One tyrosine on the target forms hydrogen bonds with two different helices of the starting binder. It lies on a surface of strands, with charged and polar loops alongside. The target is a DUF2845 domain-containing protein from Microcystis, and its partner is a 65-residue minibinder. All structures and binding effects here are computed; none is measured.

Target sequence: MRTLFLLFICLFWGKTTLAETLQTRNFIVKITRNCPEGKVVCNNVSYTGTSLRTAESIKLTGRTVYRLCSDRVTPCQFLGYEFINRNYRYFVRESGIIRVYKNGKLLLEETGSWQD

Starting binder: SAEERLAILMAHGDPRFQERIDDVIRGRFPGLSAAEILERLREVVEELFPNPADAERFRAALERA

Co-folded model of the target and the binder:
Amino acid sequence: MRTLFLLFICLFWGKTTLAETLQTRNFIVKITRNCPEGKVVCNNVSYTGTSLRTAESIKLTGRTVYRLCSDRVTPCQFLGYEFINRNYRYFVRESGIIRVYKNGKLLLEETGSWQD
Amino acid sequence: SAEERLAILMAHGDPRFQERIDDVIRGRFPGLSAAEILERLREVVEELFPNPADAERFRAALERA
């Protein structure tokens, strides 16, 4: 019984999803890439943000953002993720900074830590 | 601060809350401070959310913000 349980745990170690969690002072943000493994540019990225203050959540769909190489076509440096909901734009930087813009104006910015 | 609390409500709430808060800020009470907007939202909760369950959720979120 215990030996089968340990084998089951070991099998799950090799099945890590493309999900990432960012925790800031006021938010828990889960980001999932819904593209085939190995695809660099993804235009189907899920965002689930939960406010630690209000317990309310928002779900968005967005994309990966890259700095282009000198050819202006090839993705060169991963910058983060972008999500748009009407007049709101959410940018989650690779460095772990979340920025939310409303009508192009910075509404909030928080630095967090990516969770393993 | 009131600015941070209002920003949190605006950015990470149920989309229906997000939309209703925008309506208050843009059309109903232009020129108010963040603290005044938060107080106004408390006063008009039932008007913003005729469904009692939604009003309760928003009131709780507003109070916790």

## Trial 1: M10I

Would one expect M10I to bind less well than the starting design?

Result: No; much better binding is expected. In helix 1, the binder's methionine rests against target Lys102 and Leu107. Isoleucine keeps Leu107 and trades Lys102 for target Tyr88. A stiffer, branched side chain may settle more readily on this surface. M10I is carried forward.

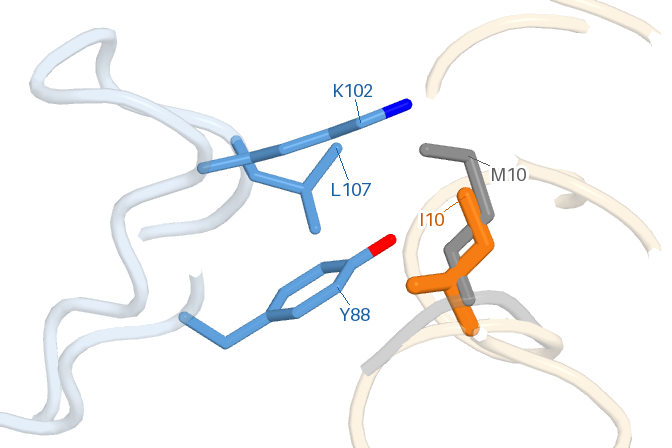
M10I with target Tyr88, Lys102 and Leu107, showing the old side chain in gray, the new in orange and target residues in blue. The close-ups each come from a single predicted structure, whose polar contacts are dashed; the text follows the consensus of the predictions, so the two can differ.

## Trial 2: A65D

Is the A65D variant a stronger or weaker binder than the best design so far?

Result: Much weaker, by prediction. The binder's last residue loses its backbone hydrogen bond to target Arg53, which the aspartate only grazes. Opposite charges do not guarantee a salt bridge, and packing lost elsewhere suggests that the binder shifts.

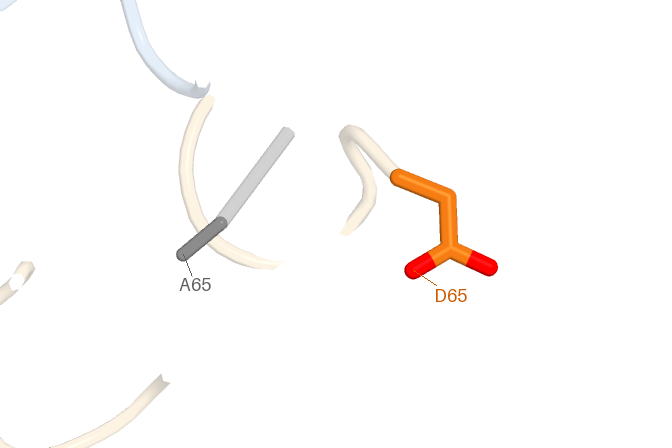
A65D, with the old binder laid onto the new pose.

## Trial 3: A11Y and R64W

How do A11Y and R64W affect binding, compared with the best design so far?

Result: The variant is predicted to underperform badly. Binder Ala11 sits against target Val100, while binder Arg64, in helix 4, hydrogen-bonds to the backbone of target Arg53. With both rings introduced, the binder cannot be placed reliably. Crowding is plausible, but neither mutation can be singled out.

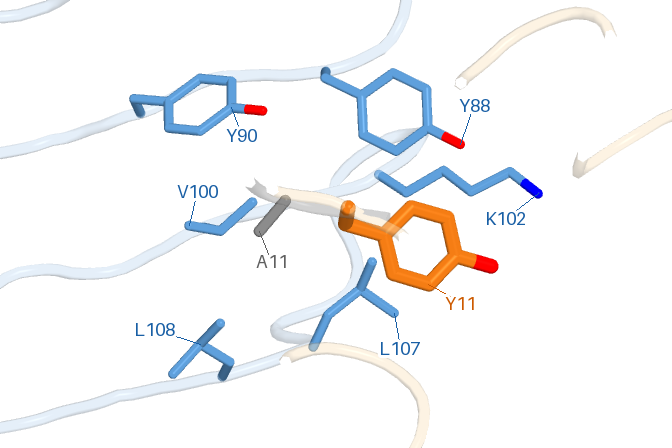
A11Y with target Tyr88, Tyr90, Val100 and Leu108.

## Trial 4: D22F and R57H

Where does the variant with D22F and R57H stand relative to the best design so far?

Result: Far behind in predicted binding. In helix 2, binder Asp22 hydrogen-bonds to target Asn87 and Tyr88 and forms a salt bridge with Lys102; phenylalanine merely touches that lysine. In helix 4, binder His57 replaces a salt bridge to target Glu56 with a hydrogen bond and packing. Either lost charge pair could matter.

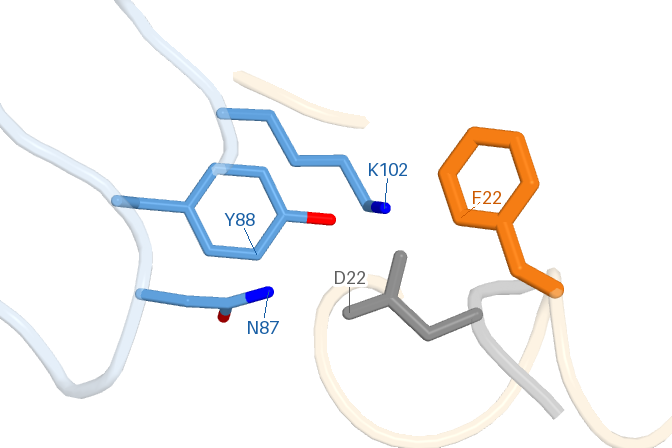
D22F with target Asn87, Tyr88 and Lys102.

## Trial 5: H12S

Does binding get worse or better when the best design so far takes H12S?

Result: Worse, the prediction says. From the loop after helix 1, binder His12 lies against target Phe27, Tyr47, Gly49 and Ser51 and hydrogen-bonds to Tyr47. Serine reaches only Ser51, probably leaving the ring's niche unfilled.

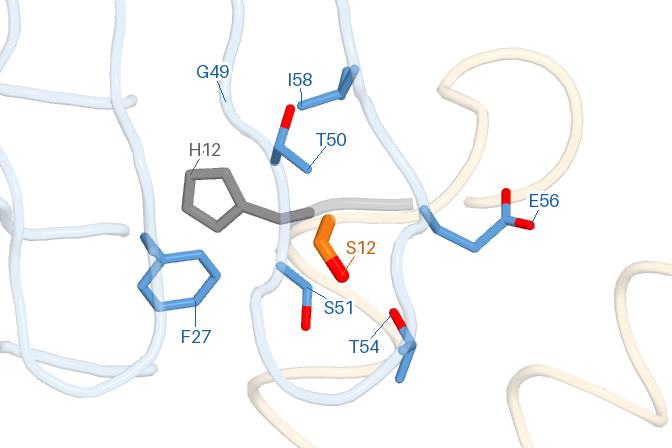
H12S with target Phe27, Gly49 and Ser51.

## Trial 6: D22T

Would one expect D22T to bind less well than the best design so far?

Result: Yes, weaker binding is expected. Threonine hydrogen-bonds to target Lys102, but it has no charge for a salt bridge and loses the bonds to target Asn87 and Tyr88. A carboxylate seems better able to serve all three partners.

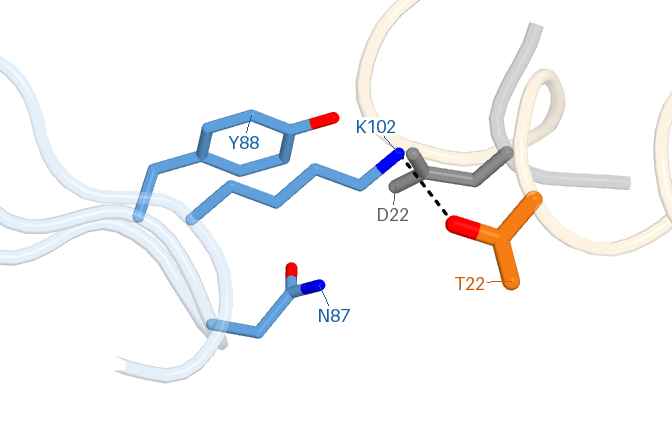
D22T with target Asn87, Tyr88 and Lys102.

## Trial 7: I8Y

Does I8Y make a stronger or weaker binder than the best design so far?

Result: Weaker, as modelled. In helix 1, binder Ile8 touches target Asn26, Phe27 and Arg53. Tyrosine gives up Arg53, reaches target Leu108 and adds hydrogen bonds to target Asn26 and Glu110. These may not repay the cost of accommodating a large ring.

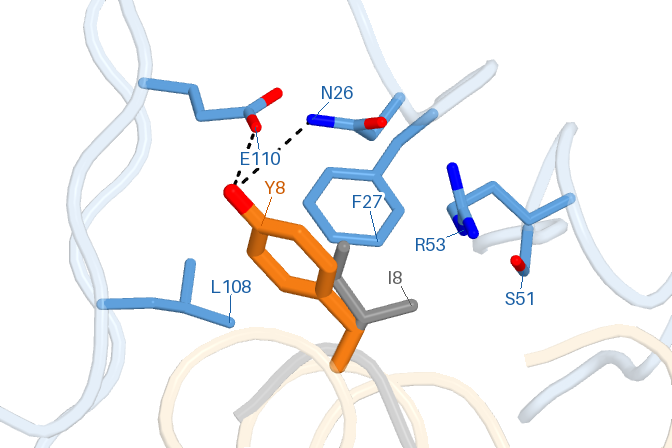
I8Y with target Asn26, Phe27, Arg53 and Glu110.

## Trial 8: P15M and Q18V

How does a binder with P15M and Q18V compare with the best design so far?

Result: It is expected to underperform by a wide margin. Both mutations lie in helix 2. Methionine leaves the proline's partner, target Ile58, for target Asn85 and Tyr88, while valine loses the glutamine's hydrogen bonds to target Asn85 and Tyr90. This trial cannot separate the two effects.

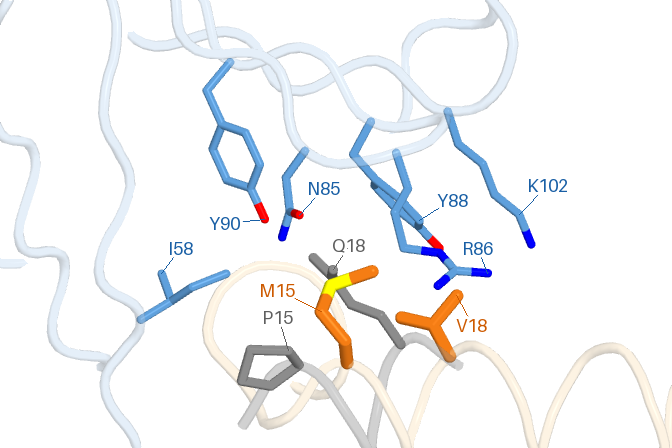
P15M and Q18V with target Ile58, Asn85, Tyr88 and Tyr90.

## Trial 9: Q18V

Where does Q18V alone stand against the best design so far?

Result: Far behind in computed binding, so this mutation suffices for a large loss. Valine still touches target Tyr88, but has no amide to bond with target Asn85 and Tyr90. Packing apparently cannot replace those bonds.

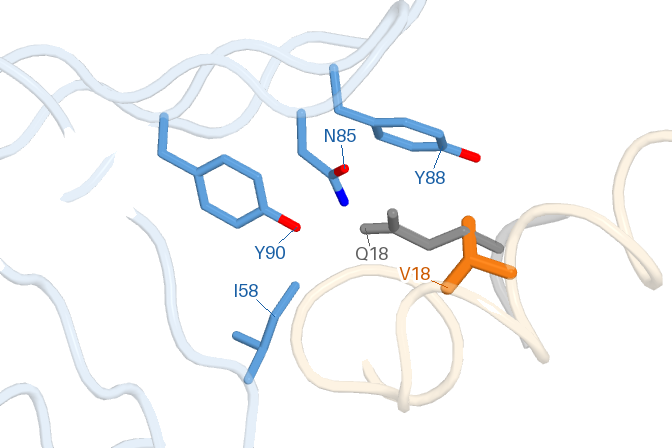
Q18V with target Asn85, Tyr88 and Tyr90.

## Trial 10: A11F

Is binding worse or better with A11F than in the best design so far?

Result: Worse, by prediction. Phenylalanine retains the alanine's backbone hydrogen bond to target Tyr90 and its contact with Val100, adding packing against target Tyr88, Tyr90, Leu107 and Leu108. Yet binder Ala7 loses target Leu107. The ring may prop helix 1 away from the surface.

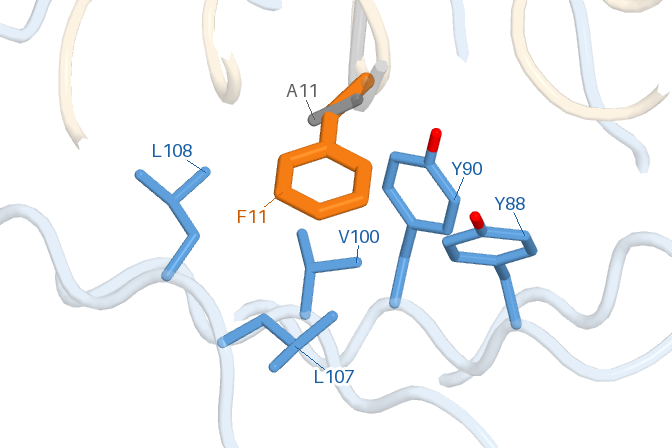
A11F with target Tyr88, Tyr90, Val100, Leu107 and Leu108.

## Trial 11: H12Q

Should we expect H12Q to bind less well than the best design so far?

Result: Yes, far weaker binding is expected. No dependable binding arrangement emerges, so the new contacts are unknown. Glutamine can form hydrogen bonds, but like serine it lacks the flat ring that seems to suit target Phe27 and Tyr47.

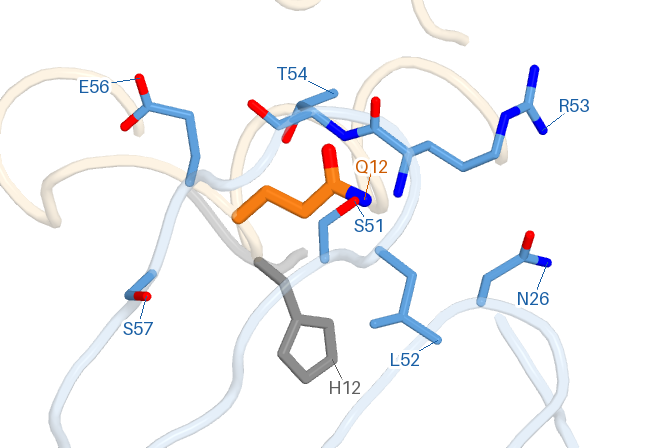
H12Q laid onto the earlier design's pose, with target Ser51, Thr54 and Glu56.

## Trial 12: G13I

Is the G13I variant stronger or weaker than the best design so far?

Result: Stronger in predicted binding. The binder's loop glycine only brushes target Glu56, Ser57 and Ile58. Isoleucine leans on Glu56, and neighbouring binder His12 exchanges target Ser51 for Ile58. The carbon portion of a glutamate can offer a packing surface, which may explain the gain. G13I is carried forward with M10I.

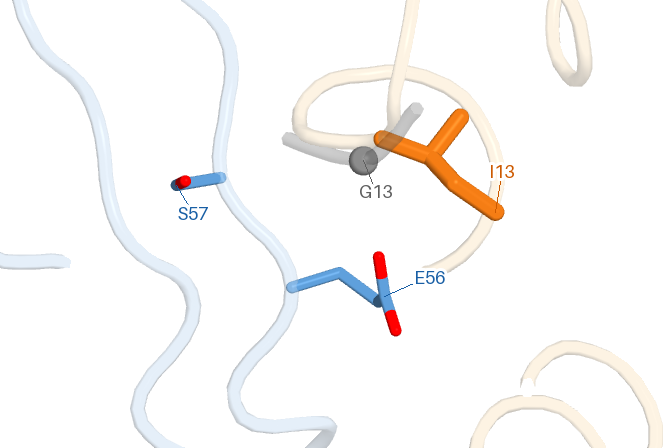
G13I with target Glu56 and Ser57.

## Trial 13: Q18K and E19I

What do Q18K and E19I do to the best design so far?

Result: The variant is predicted to underperform it. Lysine preserves the hydrogen bonds to target Asn85 and Tyr90. Beside it in helix 2, isoleucine still touches target Arg86 but forfeits the glutamate's salt bridge. Making the binder more positive near that arginine may be costly, though each mutation's share is unknown.

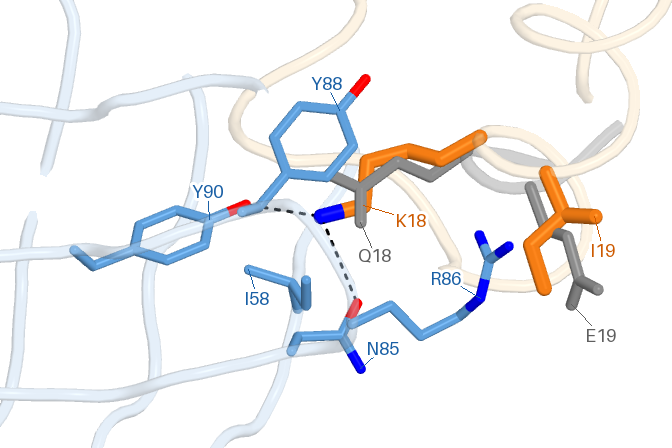
Q18K and E19I with target Asn85, Arg86 and Tyr90.

## Trial 14: I8F and I21L

Where do I8F and I21L leave the binder relative to the best design so far?

Result: Far behind in modelled binding, with no trustworthy placement on the target. Binder Ile21, in helix 2, has no lasting target contact, so leucine might act through the fold. Phenylalanine might instead crowd target Asn26 and Phe27. Neither explanation is isolated.

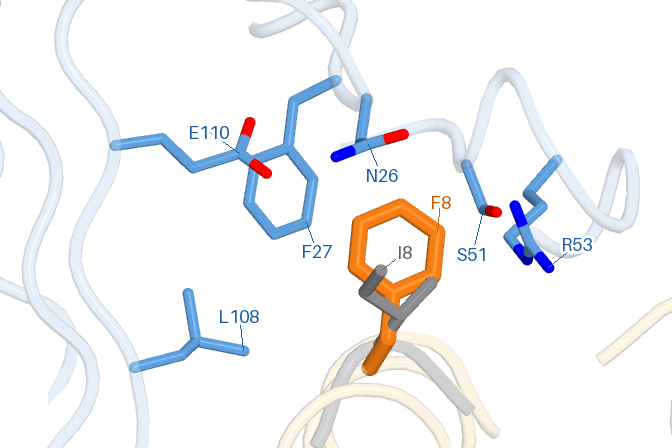
I8F with target Asn26, Phe27 and Arg53.

## Trial 15: D14S and A65V

Does binding get worse or better when D14S and A65V enter the best design so far?

Result: Better, according to the prediction. Both loop positions keep their backbone hydrogen bonds, binder Ser14 to target Ser57 and binder Val65 to target Arg53. Valine adds packing against target Thr54, while serine removes a negative charge; either may help. Both mutations are carried forward.

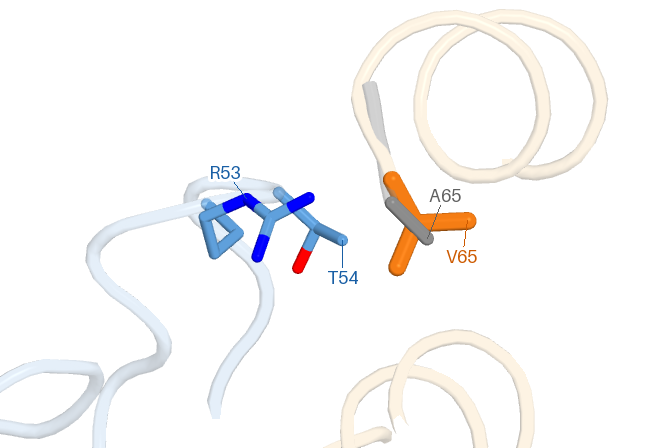
A65V with target Arg53 and Thr54.

## Trial 16: P15M and R64Y

Would one expect P15M with R64Y to bind less well than the best design so far?

Result: Yes, much weaker binding is expected. Methionine keeps target Ile58 and adds Asn85. Tyrosine touches target Arg53 but loses the hydrogen bond to its backbone and the contact with target Thr54. That loss, or the loss of proline's rigidity, could be responsible.

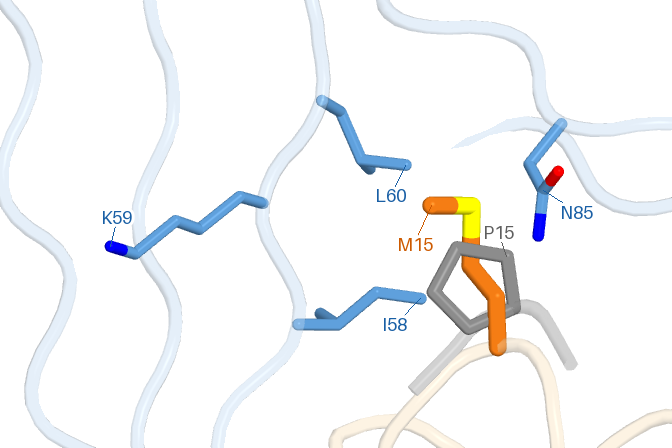
P15M with target Ile58 and Asn85.

## Trial 17: I8V

Is the I8V variant a stronger or weaker binder than the best design so far?

Result: Neither; predicted binding is about on par. Valine maintains the contacts with target Asn26, Phe27 and Arg53, so isoleucine's extra carbon appears dispensable. The binder keeps Ile8.

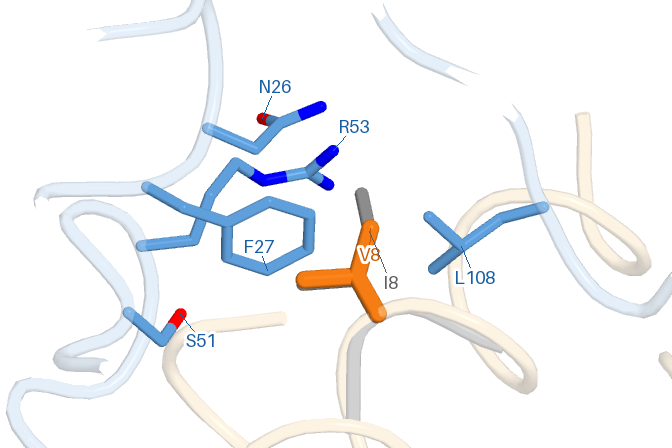
I8V with target Asn26, Phe27 and Arg53.

## Trial 18: I8Y and Q18N

How does the variant with I8Y and Q18N fare against the best design so far?

Result: It is predicted to underperform severely, and its position on the target is uncertain. I8Y was already unfavorable alone in an earlier design. Asparagine keeps an amide but may be too short to link target Asn85 and Tyr90, an idea this pair cannot confirm.

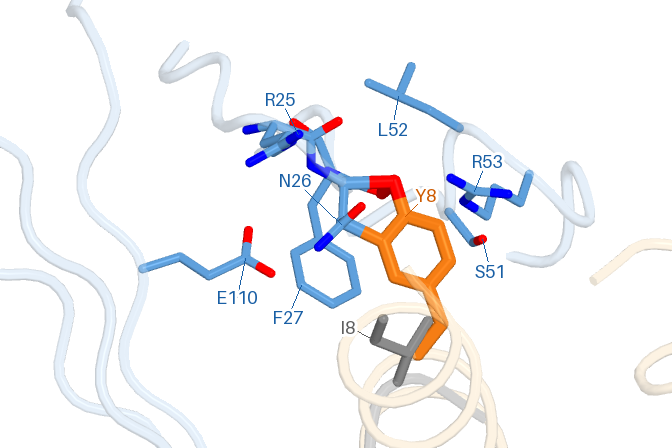
I8Y with target Asn26, Phe27, Arg53 and Glu110.

## Trial 19: R5Y and A7L

Where does the variant with R5Y and A7L stand beside the best design so far?

Result: Far behind in predicted binding. In helix 1, binder Arg5 hardly meets target Arg53, whereas binder Ala7 nestles against target Leu107 and Leu108. Leucine may overfill that space, but without a reliable complex the cause remains open.

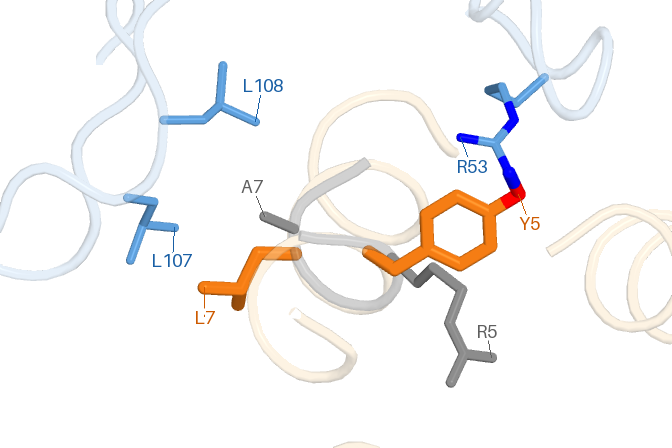
R5Y and A7L with target Arg53, Leu107 and Leu108.

## What does this target want?

The best design overall carries M10I, G13I, D14S and A65V, and is predicted, with a confidently modelled interface, to bind far better than the start.

Final binder: SAEERLAILIAHISPRFQERIDDVIRGRFPGLSAAEILERLREVVEELFPNPADAERFRAALERV

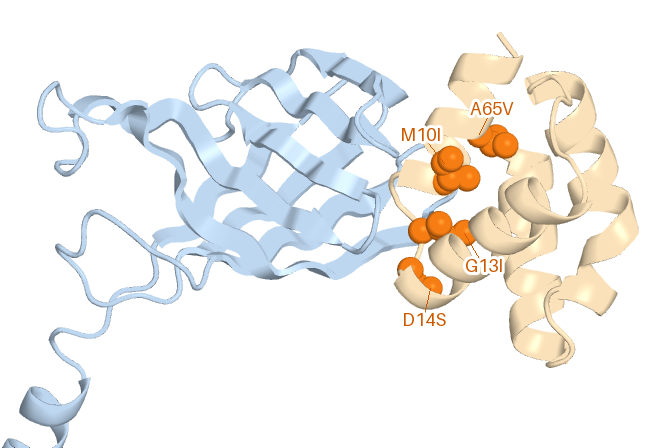
The final complex, with the target pale blue, the binder pale orange and side chains that differ from the start as orange spheres.

The predictions favor three polar anchors on the binder: the His12 ring against target Phe27 and Tyr47, the Gln18 amide between target Asn85 and Tyr90, and the Asp22 carboxylate beside target Asn87, Tyr88 and Lys102.

Around these, they favor compact nonpolar side chains: isoleucine or valine at binder position 8, isoleucine at 10 and 13, and alanine at 11. Binder Ser14 and Val65 are supported only as a pair, and the case for keeping binder Ala7, Pro15, Glu19, Arg57 and Arg64 also rests on paired mutations.

They disfavor aromatic rings at binder positions 8 and 11, aspartate at 65, and replacements that strip the anchors of their hydrogen bonds or charge. On this modelled surface, a close fit seems to count for more than extra contacts.